# Reading a nanobody interface on the exodeoxyribonuclease VII small subunit

The surface this nanobody covers is a helical face of aromatic side chains, glutamates and lysines, together with an acidic loop. It belongs to the exodeoxyribonuclease VII small subunit of a Clostridiaceae bacterium. All structures and binding effects here are calculated, and only experiments could confirm them.

Target sequence: MKKEKSKLEELIIDKEPESFQKALDEIAKIVDELESTQNDLERSVKLFKRGSFLNKWAEAYLNEMEEEIKKITDSEV

Starting nanobody: QVQLVESGGGLVRTGGSLRLSCAASGSGIGLYWRKWYRQAPGLQREWIATILSRGGVVYASSVEGRFTGSRENEETVYLYLNNLEPEDTAVYYCEVANPYTGESYWGQGTQVTVSS

Folding the sequences together gives this model.
Amino acid sequence: MKKEKSKLEELIIDKEPESFQKALDEIAKIVDELESTQNDLERSVKLFKRGSFLNKWAEAYLNEMEEEIKKITDSEV
Amino acid sequence: QVQLVESGGGLVRTGGSLRLSCAASGSGIGLYWRKWYRQAPGLQREWIATILSRGGVVYASSVEGRFTGSRENEETVYLYLNNLEPEDTAVYYCEVANPYTGESYWGQGTQVTVSS
Repeated sequence: MKKEKSKLEELIIDKEPESFQKALDEIAKIVDELESTQNDLERSVKLFKRGSFLNKWAEAYLNEMEEEIKKITDSEV
Repeated sequence: QVQLVESGGGLVRTGGSLRLSCAASGSGIGLYWRKWYRQAPGLQREWIATILSRGGVVYASSVEGRFTGSRENEETVYLYLNNLEPEDTAVYYCEVANPYTGESYWGQGTQVTVSS
């Protein structure tokens, strides 16, 4: 097999990202690899599953931060 | 000093349900995330869910739709295990983790055994 393996070669779908910024960085890499992995359906499915997990994680994180900011704003007299 | 106790494990038949509990105390404990893991004999510990400070939950794909996490209050979170299968047999651990410092604490675990 001659395809260039991305840095996501060892793809662990359910690994929590270290930070929100790293989650976004990995999503961007997944999108790039999906564009270049047209003839590998198994890999494409794994990339989509990993991206879906990262999106859910990032959304939960953002909702947490939004609620924290709102609580601070609402506690201002 | 953070202190925590997991409980709620037991023996259940395939298709059954259990509720695991993670009760933790300490200064500012409500800010800590609660992460559930499990470890079957001879396997690596597997992350299964994270319950955030405000009650949001993120699941591993292997348990999504069957397991439900919730935050009861600042000290106590639950993990509801539904439609259990023998492959879910493991010791379940709660990690109490500070998302800002990385500091974390672990319980002794609670055994879940699913019979066929």

Residues are numbered sequentially along each chain, not by an antibody scheme.

At the start, binder Trp33, Trp47 and Val58 cover the target's aromatic patch of Phe53, Trp57 and Tyr61. Binder Lys35, Trp47, Thr50 and Ser61 make polar contacts with the target's loop at Asp14 and Glu16, while CDR2 lies against target Glu64. Each design is compared with the parent, meaning the best sequence so far.

## Design 1

Q: What does p.Leu52Asn, in CDR2, do to the starting nanobody?

A: Predicted binding is greatly reduced, so the parent stays. Binder Leu52 rests against target Glu64, whereas the asparagine variant cannot be placed reliably on the target. A polar amide may be a poor substitute for leucine's hydrophobic surface.

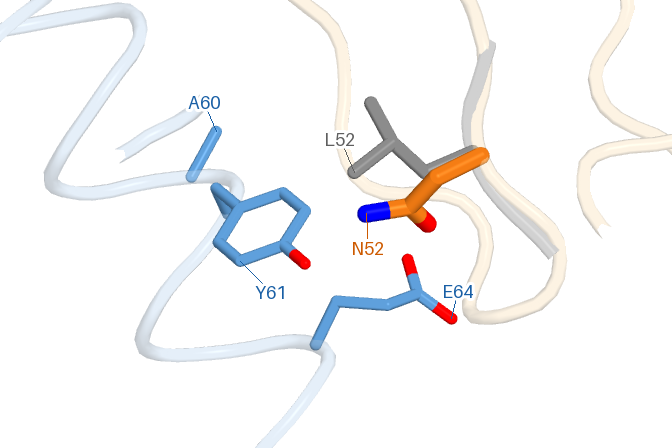
The p.Leu52Asn variant laid onto the parent's pose near target Ala60, Tyr61 and Glu64, with the old side chain gray, the new one orange and target residues blue. The close-ups each come from a single predicted structure, whose polar contacts are dashed; the text counts only contacts that most of the models share.

## Design 2

Q: How does p.Thr50Ile, also in CDR2, fare?

A: This design is far less likely to bind, by the model, and is dropped. Binder Thr50 hydrogen-bonds to target Glu16, and with isoleucine no dependable binding arrangement emerges. Isoleucine keeps threonine's branching but is larger and has no hydroxyl, which plausibly leaves the carboxylate short of a partner.

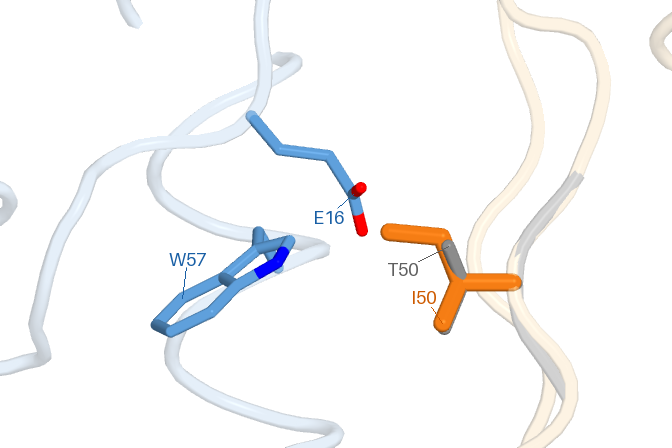
The p.Thr50Ile variant laid onto the parent's pose, with target Glu16 and Trp57.

## Design 3

Q: What follows from p.Leu52Ser?

A: The replacement is predicted to be severely damaging, and leucine stays. In place of leucine's packing on target Glu64, the model offers no convincing complex. Serine and asparagine are both small and polar, suggesting that this site needs nonpolar bulk.

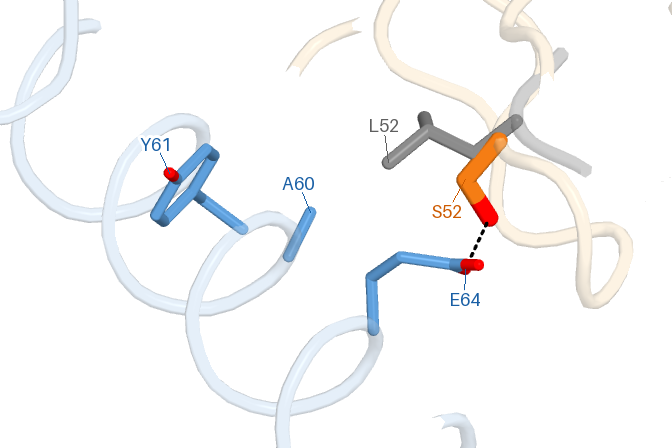
Close-up of p.Leu52Ser with target Ala60, Tyr61 and Glu64.

## Design 4

Q: What is the effect of p.Arg54Met, further along CDR2?

A: Predicted binding is improved, and this design becomes the parent. Binder Arg54 lies along target Glu64, Glu67 and Lys71, bringing its positive charge close to that lysine. Methionine preserves the packing and the backbone hydrogen bond to target Glu64, and also reaches target Glu68. The gain probably comes from removing repulsion while keeping a long chain against the carbon stems of these charged residues.

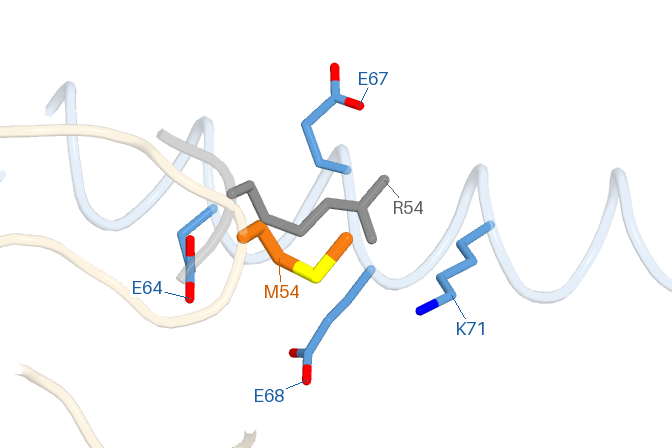
Close-up of p.Arg54Met with target Glu64, Glu67, Glu68 and Lys71.

## Design 5

Q: With Met54 in the binder, what does p.Gly56Phe do in the same loop?

A: It is predicted to be advantageous and is carried forward. Binder Gly56 only grazes target Glu64, while phenylalanine lies against target Asn63, Glu64 and Glu67. The ring seems to cover helix surface that glycine, having no side chain, leaves open.

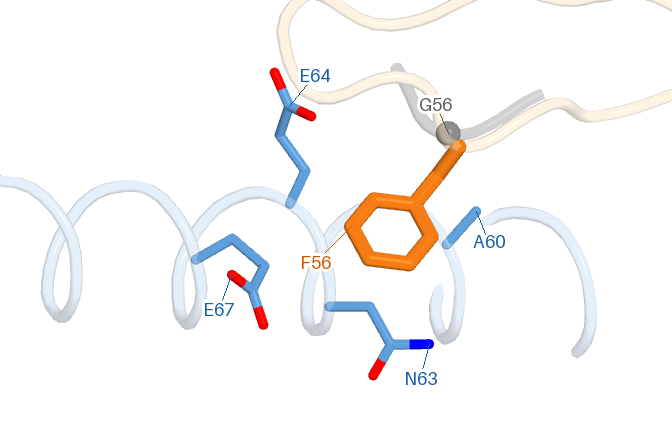
Close-up of p.Gly56Phe with target Ala60, Asn63, Glu64 and Glu67.

## Design 6

Q: How does the updated parent respond to p.Leu52Met?

A: The design is more likely to bind, by the model, so Met52 joins Met54 and Phe56 in the parent. Methionine retains leucine's contact with target Glu64 and extends to target Ala60 and Tyr61. Taken with the asparagine and serine results, this suggests a hydrophobic site that a longer, flexible chain fills better.

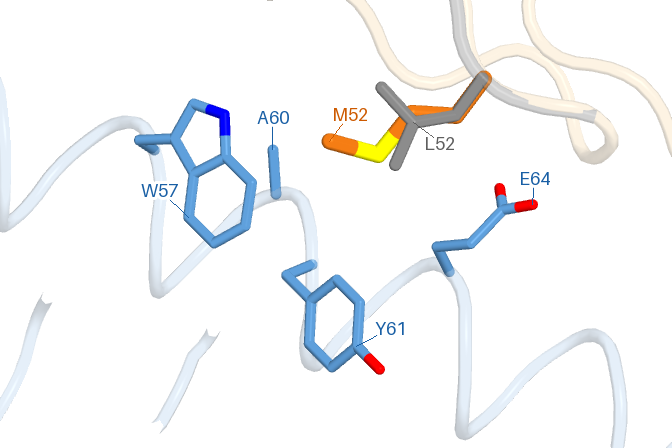
Close-up of p.Leu52Met with target Trp57, Ala60, Tyr61 and Glu64.

## Design 7

Q: What happens with p.Tyr59Gly, at the end of CDR2?

A: Predicted binding is essentially unchanged, and tyrosine is retained. Either residue makes only glancing contact with target Phe53. Elsewhere, binder Ser62 gains a backbone hydrogen bond to target Asp14, while binder Val58 loses its packing on target Phe53. These shifts may offset each other.

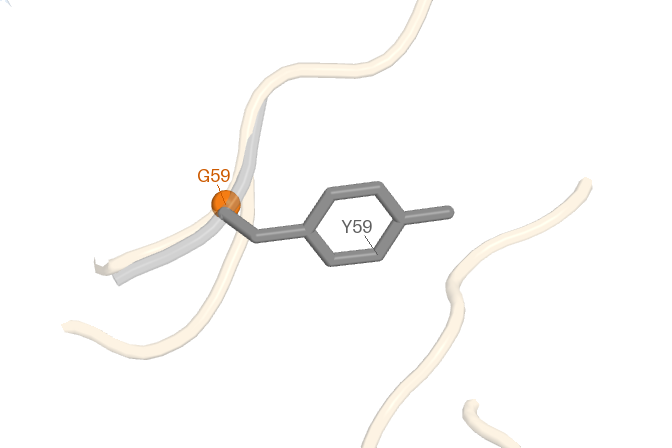
Close-up of p.Tyr59Gly, with no target residue near enough to draw.

## Design 8

Q: What about p.Val58Trp, one position earlier?

A: The model makes this design much less likely to bind, and it is set aside. Binder Val58 sits against target Phe53 and Trp57, but the tryptophan variant finds no trustworthy placement. An indole is probably too bulky for a space that valine already fills.

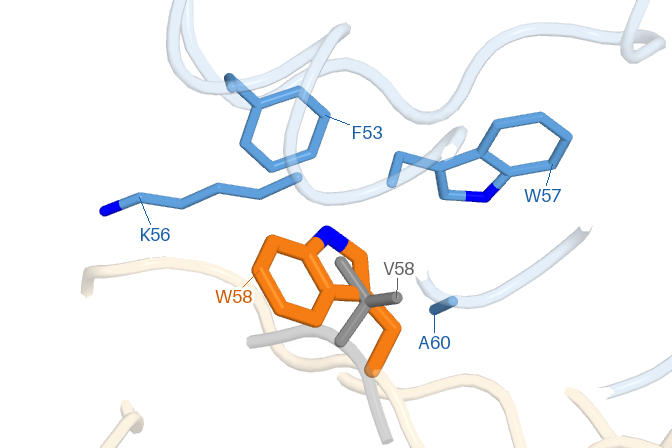
Close-up of p.Val58Trp with target Phe53, Lys56, Trp57 and Ala60.

## Design 9

Q: In CDR1, what does p.Leu31Arg change?

A: It is predicted to be tolerated, without benefit, so the parent stands. Binder Leu31 just brushes target Glu68, and arginine forms no lasting contact. An opposite charge nearby does not guarantee a salt bridge.

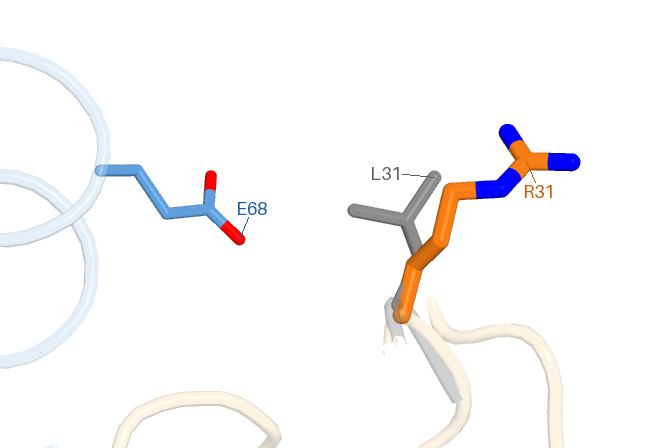
Close-up of p.Leu31Arg with target Glu68.

## Design 10

Q: How does p.Leu31Val compare with the parent?

A: Predicted binding stays about level, and leucine remains. The shorter valine gives up the faint contact with target Glu68. Since arginine and valine are both accepted, binder position 31 appears peripheral.

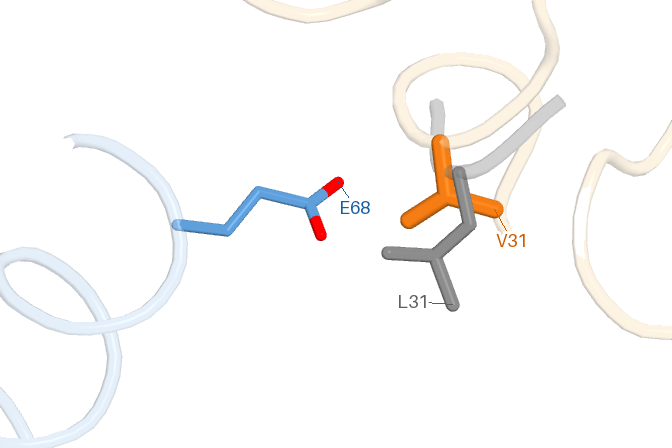
Close-up of p.Leu31Val with target Glu68.

## Design 11

Q: In CDR3, what comes of p.Tyr100Lys?

A: By the model, this design is about as likely to bind as the parent, which is kept. Binder Tyr100 skims target Met65 and Glu68, and lysine holds on to neither. The ring's light contact seems to contribute little.

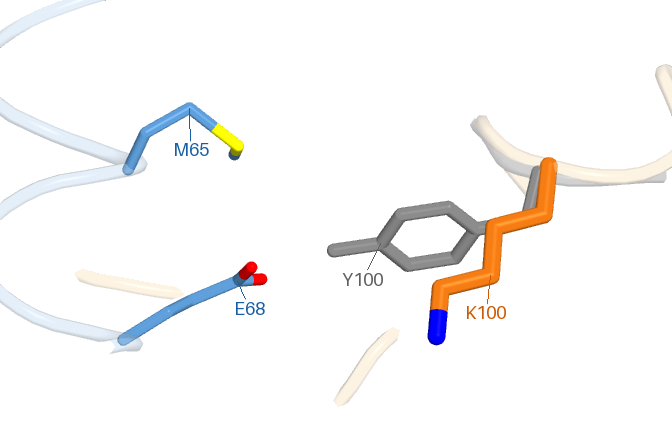
Close-up of p.Tyr100Lys with target Met65 and Glu68.

## Design 12

Q: What does the model make of p.Glu103Val, also in CDR3?

A: The replacement is predicted to be neutral and is not adopted. Neither residue at binder position 103 engages the target consistently, which probably explains why removing the charge matters so little.

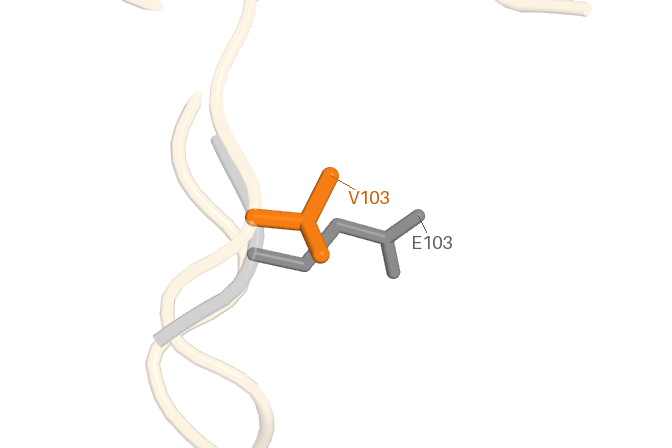
Close-up of p.Glu103Val, with no target residue within drawing range.

## Design 13

Q: Back in CDR2, what is the result of p.Phe56Lys?

A: Predicted binding is reduced, so phenylalanine stays. The binder's new lysine still lies against target Asn63 and Glu64, but loses target Glu67 and forms no salt bridge. As the comparison with glycine also suggests, broad coverage by a ring seems to be what helps here.

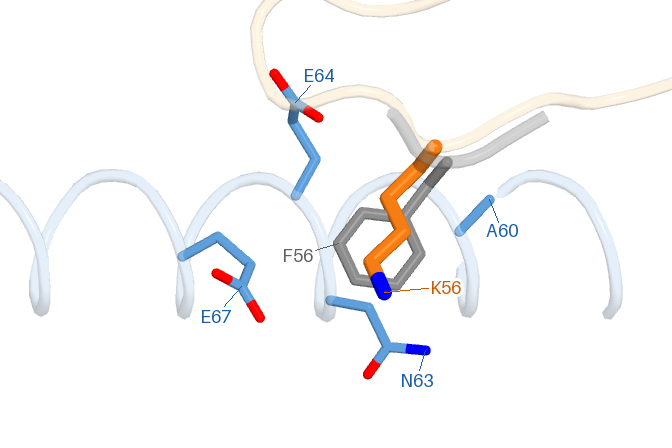
Close-up of p.Phe56Lys with target Ala60, Asn63, Glu64 and Glu67.

## Design 14

Q: Where does p.Tyr100His leave the design?

A: Predicted binding is much the same, and the parent is unaltered. Histidine, like lysine, lacks tyrosine's marginal contact with target Met65 and Glu68, again implying that little rests on binder position 100.

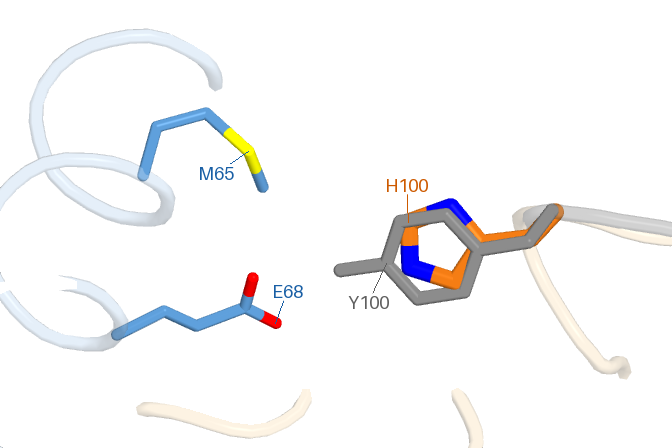
Close-up of p.Tyr100His with target Met65 and Glu68.

## Design 15

Q: How does p.Met54Asn affect the parent?

A: It is predicted to be highly damaging and is discarded. Asparagine keeps the backbone hydrogen bond to target Glu64 and the packing on target Glu64 and Glu67, but no longer reaches target Glu68 or Lys71. Binder Phe56 also loses its packing on target Glu64 and Glu67.

New contacts do not compensate: binder Trp33 packs against and hydrogen-bonds to target Glu64, and binder Tyr100 settles on target Met65. Asparagine is uncharged like methionine, so avoiding arginine's charge appears insufficient without nonpolar length.

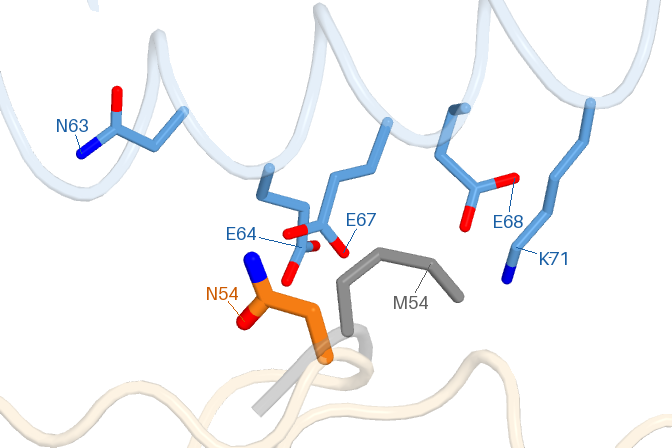
Close-up of p.Met54Asn with target Asn63, Glu64, Glu67, Glu68 and Lys71.

## Design 16

Q: What does p.Thr50Arg do?

A: Predicted binding falls sharply, and threonine is kept. Arginine exchanges threonine's hydrogen bond for a salt bridge to target Glu16, and packs against that residue and target Trp57. However, binder Lys35 loses its own salt bridge to target Glu16, and binder Trp33 its packing on target Trp57. The long side chain apparently displaces its neighbours. Together with the isoleucine result, this points to a site suited to a small hydrogen-bond donor.

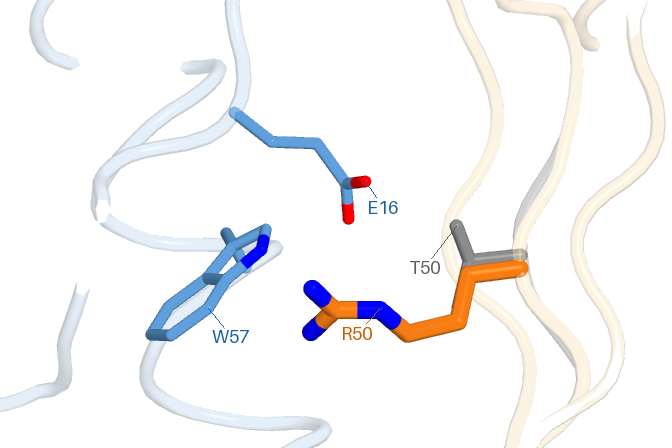
Close-up of p.Thr50Arg with target Glu16 and Trp57.

## The resulting nanobody

The best design overall is design 6, carrying p.Leu52Met+p.Arg54Met+p.Gly56Phe. By the model it is far more likely to bind than the starting nanobody, although confidence in its interface is only moderate.

Final sequence: QVQLVESGGGLVRTGGSLRLSCAASGSGIGLYWRKWYRQAPGLQREWIATIMSMGFVVYASSVEGRFTGSRENEETVYLYLNNLEPEDTAVYYCEVANPYTGESYWGQGTQVTVSS

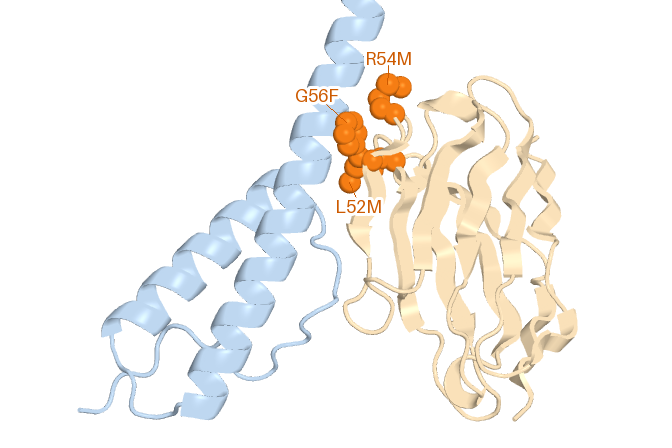
The whole final complex, with the target pale blue, the binder pale orange and the side chains that differ from the start as orange spheres.

## What the predictions favor

Along the target's helix from Ala60 to Lys71, the predictions favor nonpolar coverage from CDR2, despite the many charges there. That means long, flexible hydrophobic chains at binder positions 52 and 54 and an aromatic ring at 56, with binder Ser53 and Met54 hydrogen-bonding to target Glu64.

Elsewhere they favor what is already present: compact binder Val58 against target Phe53 and Trp57, and the small hydroxyl-bearing Thr50 beside Lys35 at target Glu16. Binder Trp33, Trp47 and Ser61 also support the modelled interface, as does a salt bridge from binder Glu64 to target Lys56, though these residues are untested.

Binder positions 31, 59, 100 and 103 appear indifferent to the replacements tried. The predictions argue against short polar residues at 52 or 54, positive charge at 54 or in place of the ring at 56, and larger side chains at 50 or 58.